Engineer: The target is an MBL fold metallo-hydrolase from Actinomycetes, possibly only one domain of it, and the binder is a 66-residue minibinder. The structures are models, and every effect we discuss is judged from computed interface scores rather than measured.
Target sequence: MLVTHLHADHFGGIVFLILDGQFRRRTIDLTVVGPPGTERRLNEAMEASFPGSTEVKRRFVVRVVEHRERTAWATHRFTALPFEVRHAAGAPSYALRVKNAESGSCIAYSGDTEWTDALLDAAQGTDLFLCEGYAHHPVRWHMDLTTLQTHRHRLETRHLLLTRLSPTALEADLSTWDVAHDALTLTV
Starting binder: MSLLIVVSMDRDGRDAVVLFGGNLWLVDGDSADYHKEQLRDLGDLFDYDIDVEVDDNRVTVTVRRR

Here is the predicted structure of the unmutated complex.
Amino acid sequence: MLVTHLHADHFGGIVFLILDGQFRRRTIDLTVVGPPGTERRLNEAMEASFPGSTEVKRRFVVRVVEHRERTAWATHRFTALPFEVRHAAGAPSYALRVKNAESGSCIAYSGDTEWTDALLDAAQGTDLFLCEGYAHHPVRWHMDLTTLQTHRHRLETRHLLLTRLSPTALEADLSTWDVAHDALTLTV
Amino acid sequence: MSLLIVVSMDRDGRDAVVLFGGNLWLVDGDSADYHKEQLRDLGDLFDYDIDVEVDDNRVTVTVRRR
Repeated sequence: MLVTHLHADHFGGIVFLILDGQFRRRTIDLTVVGPPGTERRLNEAMEASFPGSTEVKRRFVVRVVEHRERTAWATHRFTALPFEVRHAAGAPSYALRVKNAESGSCIAYSGDTEWTDALLDAAQGTDLFLCEGYAHHPVRWHMDLTTLQTHRHRLETRHLLLTRLSPTALEADLSTWDVAHDALTLTV
Repeated sequence: MSLLIVVSMDRDGRDAVVLFGGNLWLVDGDSADYHKEQLRDLGDLFDYDIDVEVDDNRVTVTVRRR
């Protein structure tokens, strides 16, 4: 599992996954690849939800690997490459470039970010770029459609797909954008 | 609201990436049964039916909003 940034609302699913595994006799390990400080923040969230839960003996290992700027983490199936972006989360925030080792198919995911030229490097030569389009006009810490439009021609991706739109973004003219719907399935 | 997107990474269907809860979930055909339980439990928290099936080295991730 790959984590882009350390907002507390993103850990709810991860915390539940770990706690459920402790109660259900899970034996298969979990790997979490996230920003520096991911392990500490997971332990804090677990203790806040269930005091003493970090001291329970597990039948599986939770392995935490920290992102290192533009340094690949790899399995035999995937390569993941993090690119630092512009989002305040109490730790560095990352866009992710994920390549399938066998097919060579490659995707990028912006996470939450303002525009940064690092996104050009993350998306370069990808089959798909999943990019937030959070707002219509510039807001701090998030991508807006006005700014993204001025840089859209610089993105060398086969398919730019907007993933996260707030109510203000939905007020824009979306006719020139490809916007994901919930439960979308696609092949790259 | 959490957006869920399934990306099949291999035209032979062996591997997928699932965007869910703002995180990327790497699903491979060798570990699909392992991921099936986790993604189903996460889907239950957010009112999705998420199913991961492996058939003949193909990973199918099916999603339905409840």
How does the starting design sit?

Analyst: Binder strand 1 pairs backbone to backbone with target A183, L184, L186 and V188, while its V7 side chain meets target L128, L186 and V188. In the loop that follows, M9 lies against target N100, S105 and I107, and D15 forms a salt bridge with target R77. Strands 2 and 3 bring V17, L19, L24 and L26 to a greasy area that includes target L2, F78, I107 and Y109. Helix 1 lies near target G13, F16, L17 and R26, and R65 in strand 5 pairs with target D182.

Engineer: The first step has two substitutions in helix 1: Y to E at position 34 and D to A at position 41. What happens?

Analyst: Together they are expected to help, so both enter the reference. Y34 hydrogen-bonds to target R26 and to the backbone of target D29, and also touches I28; E34 keeps only the I28 contact. D41 sits close to target D20, acid near acid, while A41 just grazes that area. Relief of that repulsion may outweigh what Y34 gives up, but the two changes are not separated.

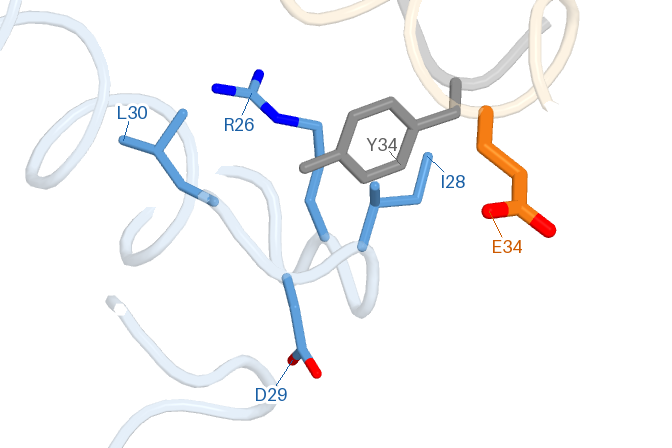
Y to E at position 34 near target R26, I28, D29 and L30, with the old side chain gray, the new one orange and the target's residues blue. In every panel, a dashed line is a polar contact in that particular model; the discussion ignores those that don't recur across predictions.

Engineer: Next come L to M at position 3, V to I at position 7 and D to T at position 28.

Analyst: Predicted affinity stays about level, and the reference stands. In the loop before strand 1, M3 keeps L3's contact with target T163 but trades D182 for H181. I7 keeps all of V7's contacts and adds target I107. T28, in the loop before helix 1, still meets target R77 and adds F78, though nearby D30 loses its salt bridge with R77. Positions 3 and 7 stay greasy, which may be why so little changes.

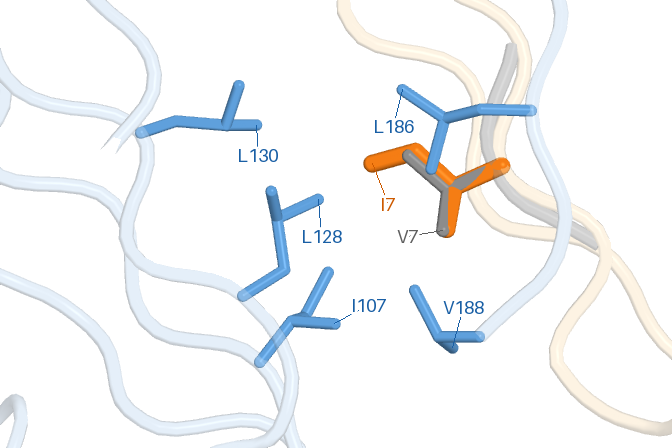
V to I at position 7, with target I107, L128, L130, L186 and V188.

Engineer: Now V to M at position 17, in strand 2, with E to W at position 34.

Analyst: This pair is expected to hurt, and it is dropped. V17 touches target F78 and I107; M17 keeps I107 but exchanges F78 for V98. W34 adds contacts with target R26 and L30 and hydrogen-bonds to the backbone of I28. Further along the helix, though, binder L42 and F46 lose target G13. The bulk of W may disturb how the helix rests, but M17 could equally be to blame.

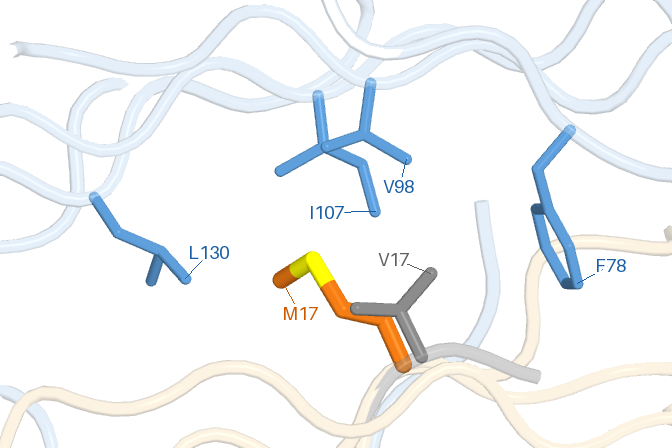
V to M at position 17, with target F78, V98, I107 and L130.

Engineer: What about V to M at position 7 and D to N at position 30, at the start of helix 1?

Analyst: No real change is predicted, so the reference is kept. M7 holds on to target L128, L186 and V188 and also reaches I107 and L130. N30 has no charge, so D30's salt bridge with target R77 goes, leaving a faint contact with H76. The longer greasy side chain at position 7 may make up for the lost charge pair.

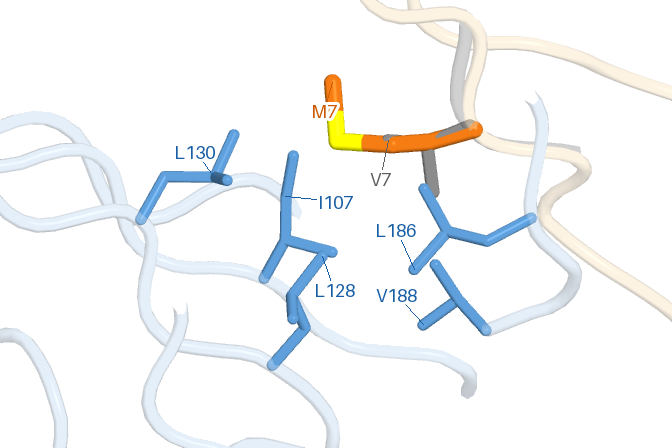
V to M at position 7, with target I107, L128, L130, L186 and V188.

Engineer: The next step combines S to P at position 2, G to D at position 13 and Q to N at position 38.

Analyst: Predicted affinity increases, and all three join the reference. Near the start of the chain, S2 and P2 alike only brush target D182, and position 13, in a loop, has no steady target contact before or after. In helix 1, N38 gives up Q38's contact with target L17 and hydrogen-bonds to R26. Elsewhere, binder L26 gains target V98 while D30 loses its salt bridge with R77. The contacts do not show which substitution matters.

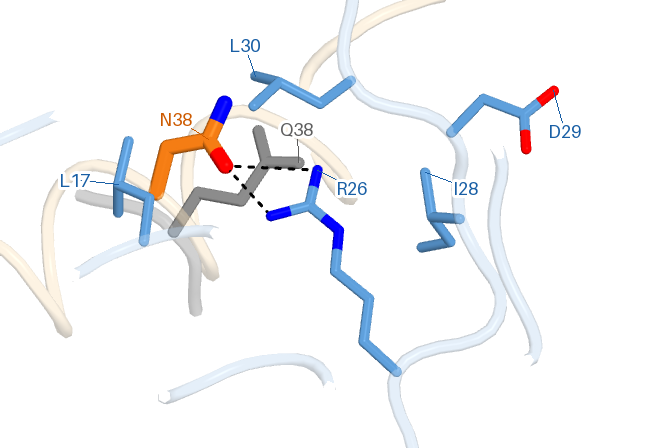
Q to N at position 38, with target L17, R26, I28, D29 and L30.

Engineer: From that reference, D to S at position 13 and L to G at position 26, in strand 3.

Analyst: The step is expected to hurt, so neither is carried forward. L26 covers target L2, F78 and V98, whereas G26 is barely in reach of F78. S13 touches nothing steadily, just like D13. Binder D30 regains its salt bridge with target R77, but R14 loses the one with E102. The likeliest reason is that G has no side chain to cover those greasy residues.

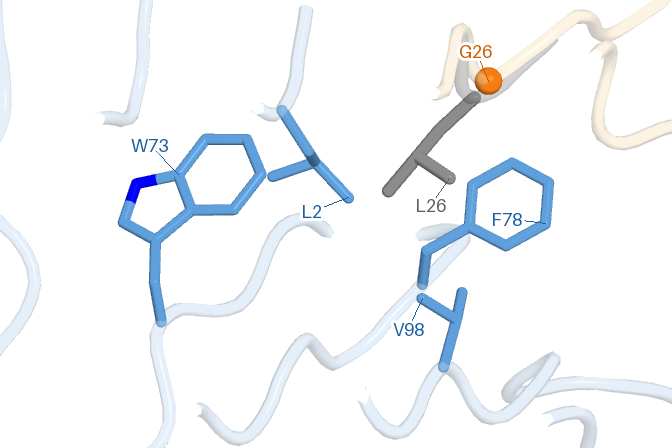
L to G at position 26, with target L2, W73, F78 and V98.

Engineer: Then D to N at position 28, D to K at position 30 and R to P at position 40.

Analyst: Predicted affinity decreases, and the reference stays put. N28 keeps target R77 but loses F78. D30 hydrogen-bonds to target H76, while K30 has no steady contact. In helix 1, R40 has a salt bridge with target D20, despite R24 close by; P40 touches nothing. Proline also fits poorly inside a helix, which may add to the damage, though the three changes are not told apart.

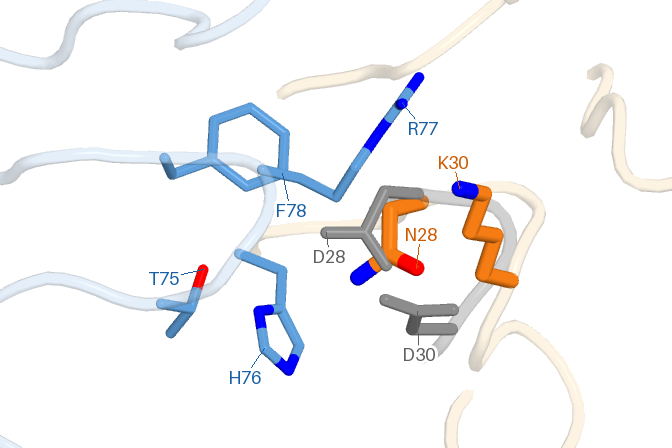
D to N at position 28 and D to K at position 30, with target T75, H76, R77 and F78.

Engineer: Does V to T at position 17 work, alongside D to A at position 28 and E to V at position 34?

Analyst: The combination is expected to hurt and is set aside. T17 keeps target I107 but loses F78, and A28 likewise keeps R77 but loses F78. V34 still touches I28, as E34 does. Binder D15 also loses target N100. The more polar T probably suits greasy F78 less well than V, but the step cannot assign blame.

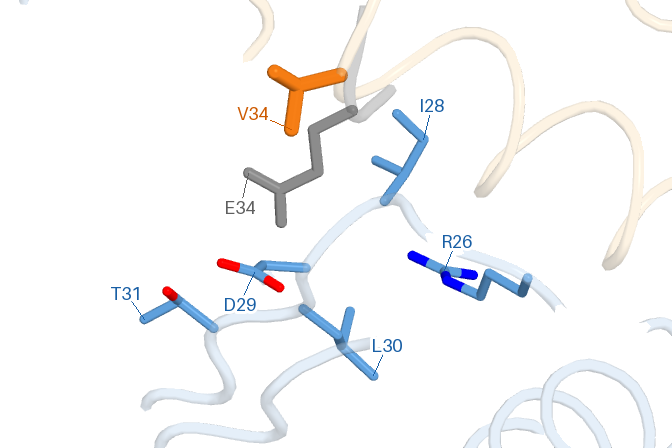
E to V at position 34, with target R26, I28, D29, L30 and T31.

Engineer: Now D to A at position 15 and E to F at position 34.

Analyst: Predicted affinity decreases, and the reference is unchanged. D15 pairs with target R77, hydrogen-bonds to N100 and touches F78, even with acidic E102 nearby; A15 keeps only F78. F34 adds target D29 and L30 to the I28 contact. That extra contact does not rescue the step, perhaps because A cannot answer the positive charge of R77.

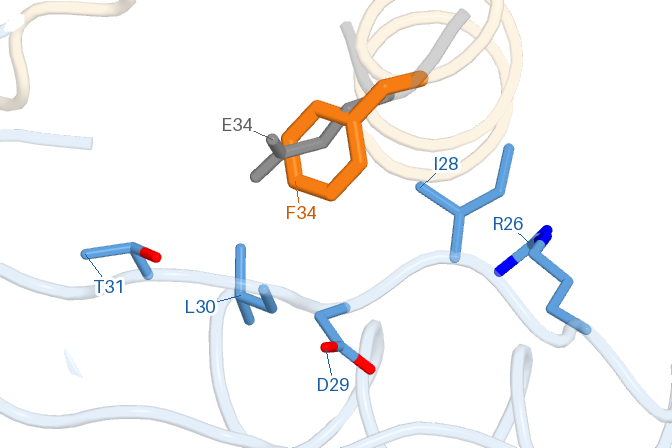
E to F at position 34, with target R26, I28, D29, L30 and T31.

Engineer: Next, A to L at position 41, L to P at position 42 and R to I at position 65.

Analyst: These are expected to hurt, and none is kept. L41 settles on target F16, where A41 makes only faint contact with F16, L17 and D20. P42 loses L42's contact with target G13. In strand 5, I65 lies against target D182 and A183 but cannot form R65's salt bridge with D182. That missing charge pair is a plausible cause, though not an isolated one.

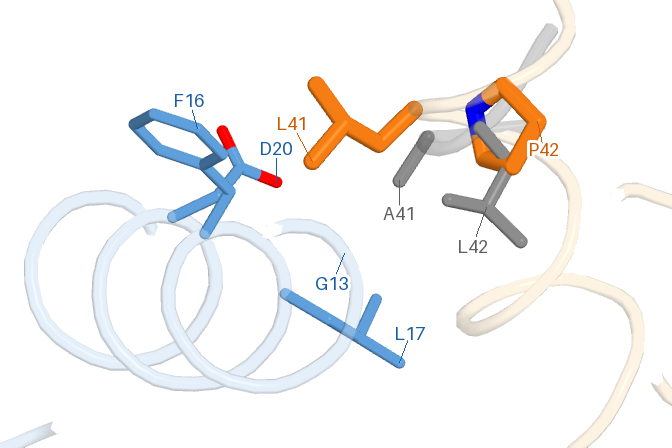
A to L at position 41 and L to P at position 42, with target G13, F16, L17 and D20.

Engineer: V to I at position 7 returns, this time with W to H at position 25, in strand 3.

Analyst: This pair is expected to help and becomes part of the reference. I7 meets the same target residues as V7: L128, L186 and V188. H25 keeps W25's contact with target M1 but gives up L17. Binder M9 gains target K99 and C106, while D10 loses S103. The contacts do not explain the gain, and the earlier step containing I7 came out level.

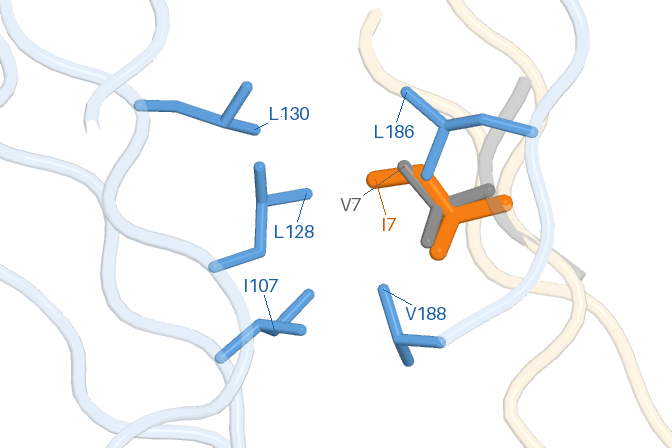
V to I at position 7, with target I107, L128, L130, L186 and V188.

Engineer: With I7 and H25 in place, try I to L at position 7 and G to A at position 21.

Analyst: Predicted affinity is much the same, so the reference holds. L7 keeps I7's contacts and adds target I107. A21, in the loop before strand 3, skims target D9 and H10 as G21 does. Binder M9 loses target V188 and V17 loses I107. L and I are equally greasy and close in size, which probably accounts for the small effect.

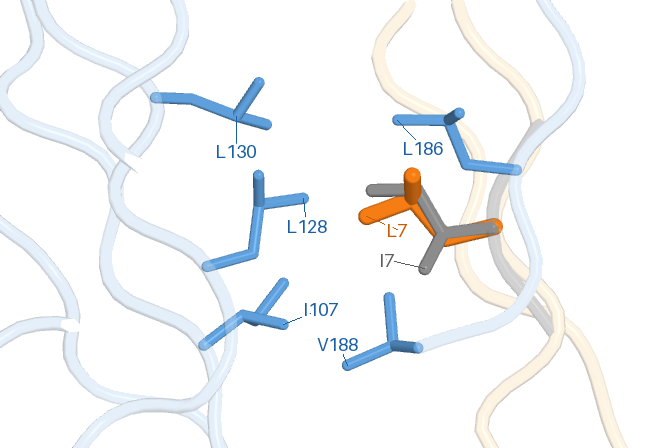
I to L at position 7, with target I107, L128, L130, L186 and V188.

Engineer: And L to R at position 3 with L to A at position 4?

Analyst: Little difference is expected, and the reference remains. L3 rests on target T163 and D182; R3 meets D182 only through a backbone hydrogen bond. L4 bonds through its backbone to target D182, A183 and L184, and A4 keeps the first two. Binder P2 gains target A180 and H181, while E34 loses its hydrogen bond to T31. Position 4 works mainly through its backbone, so a smaller side chain there may cost little.

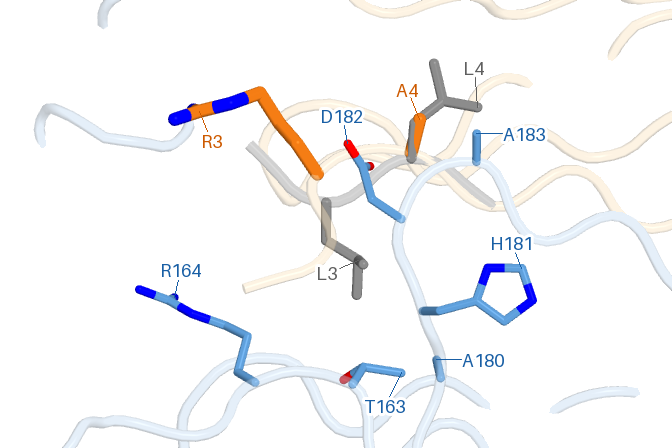
L to R at position 3 and L to A at position 4, with target T163, R164, A180, H181, D182 and A183.

Engineer: The next step is M to Y at position 9, D to F at position 15 and D to Q at position 30.

Analyst: It is expected to hurt, so the reference keeps M9, D15 and D30. Y9 still touches target S105, I107 and V188 but loses K99, N100 and C106, along with M9's backbone hydrogen bonds to S103 and S105. F15 stays on target F78 and N100 without D15's salt bridge to R77. Q30 lies against H76, which D30 only grazes. An uncharged F facing R77 may be part of the problem.

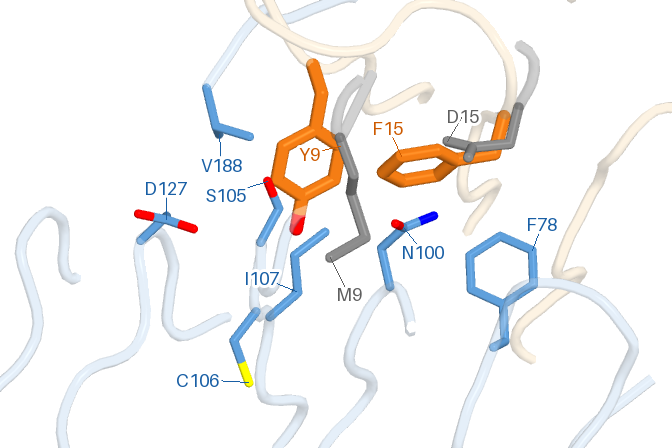
M to Y at position 9 and D to F at position 15, with target F78, N100, S105, C106, I107, D127 and V188.

Engineer: Two helix 1 positions now: E to S at 37 and L to Q at 45.

Analyst: Predicted affinity hardly moves, and the reference stands. S37 grazes target R26 just as E37 does, and Q45 still lies against F16, as L45 does. Binder R40 is no longer close to target R24. With the local contacts so well preserved, a flat result is unsurprising.

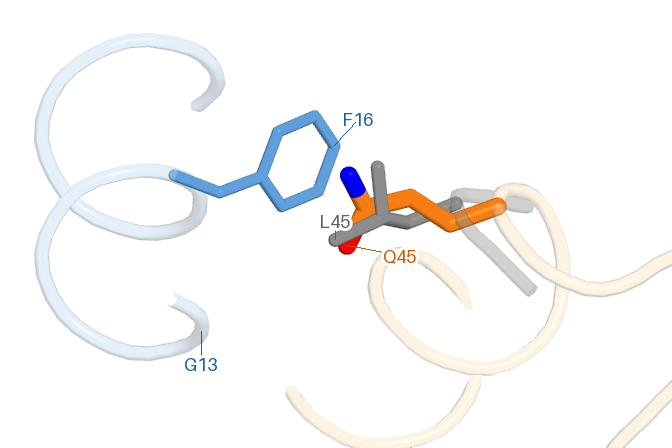
L to Q at position 45, with target G13 and F16.

Engineer: What if H goes back to W at position 25, with A to S at position 41?

Analyst: Predicted affinity decreases, so H25 and A41 stay. W25 recovers target L17 beside M1, and S41 gains a hydrogen bond to D20. Away from these sites, binder M9 loses target K99 and C106, and D10 loses its salt bridge with R77. Those distant losses may outweigh the local gains, but the contacts do not say which substitution causes them.

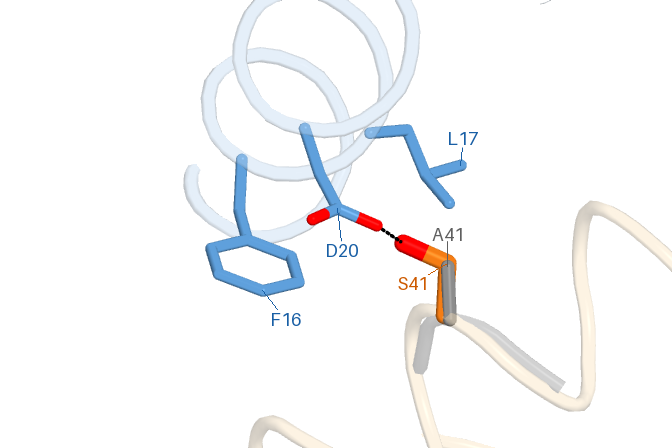
A to S at position 41, with target F16, L17 and D20.

Engineer: Now D to Y at position 15, G to L at position 22 and L to K at position 24.

Analyst: This is expected to hurt badly, and the reference is retained. Y15 barely meets target R77 and N100, losing D15's salt bridge. L22 loses G22's backbone hydrogen bonds to target H10 and Y109. In strand 3, L24 pairs with the backbone of target L2 and covers L96 and Y109; K24 instead lies by H5, H10, D112 and R164, with a salt bridge to D112 but a like charge near R164. A charged K probably cannot replace L among greasy neighbours, though the other changes may share the blame.

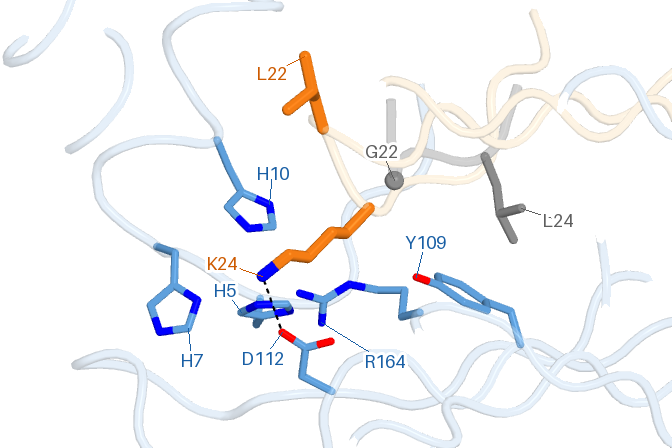
G to L at position 22 and L to K at position 24, the old binder laid onto the new pose, with target H5, H7, H10, Y109, D112 and R164.

Engineer: So which design is the overall best?

Analyst: It is the reference as it now stands, carrying P2, I7, D13, H25, E34, N38 and A41. Its predicted affinity is far higher than the starting design's, and its modelled interface is a confident one.
Final binder: MPLLIVISMDRDDRDAVVLFGGNLHLVDGDSADEHKENLRALGDLFDYDIDVEVDDNRVTVTVRRR

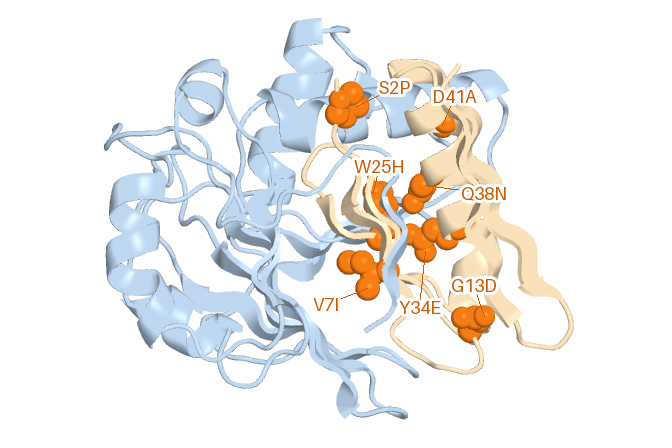
The whole final complex, target pale blue and binder pale orange, with the side chains that differ from the start as orange spheres.

Engineer: What does this target want from a binder?

Analyst: The predictions favor a strand 1 that pairs with target A183 to V188 and carries a greasy side chain at position 7. V, I, L and M all serve there, so the exact shape matters less than the character. M suits position 9, where the step with Y loses contacts and fares worse.

At position 15 they favor an acid facing target R77: the steps with A, F and Y all lose that salt bridge and are expected to hurt. R65 does the matching job against target D182, and the one step that removes it also fares worse.

Beside the greasy target residues, V17, L24 and L26 look worth keeping. M or T at 17 loses target F78, G at 26 uncovers the surface, and K at 24 belongs to the worst step.

In helix 1, E is favored at 34 over Y, W, V and F, and a small, uncharged A at 41 near target D20. The steps that put P at 40 or 42 are both expected to hurt, so proline is best avoided there. H at 25 is favored over W, for no clear reason. Positions 3, 4, 21, 37 and 45 look more forgiving.

Nearly all of this comes from substitutions made together, so each lesson is a lead rather than a proof, and whether any of these designs really binds is unknown.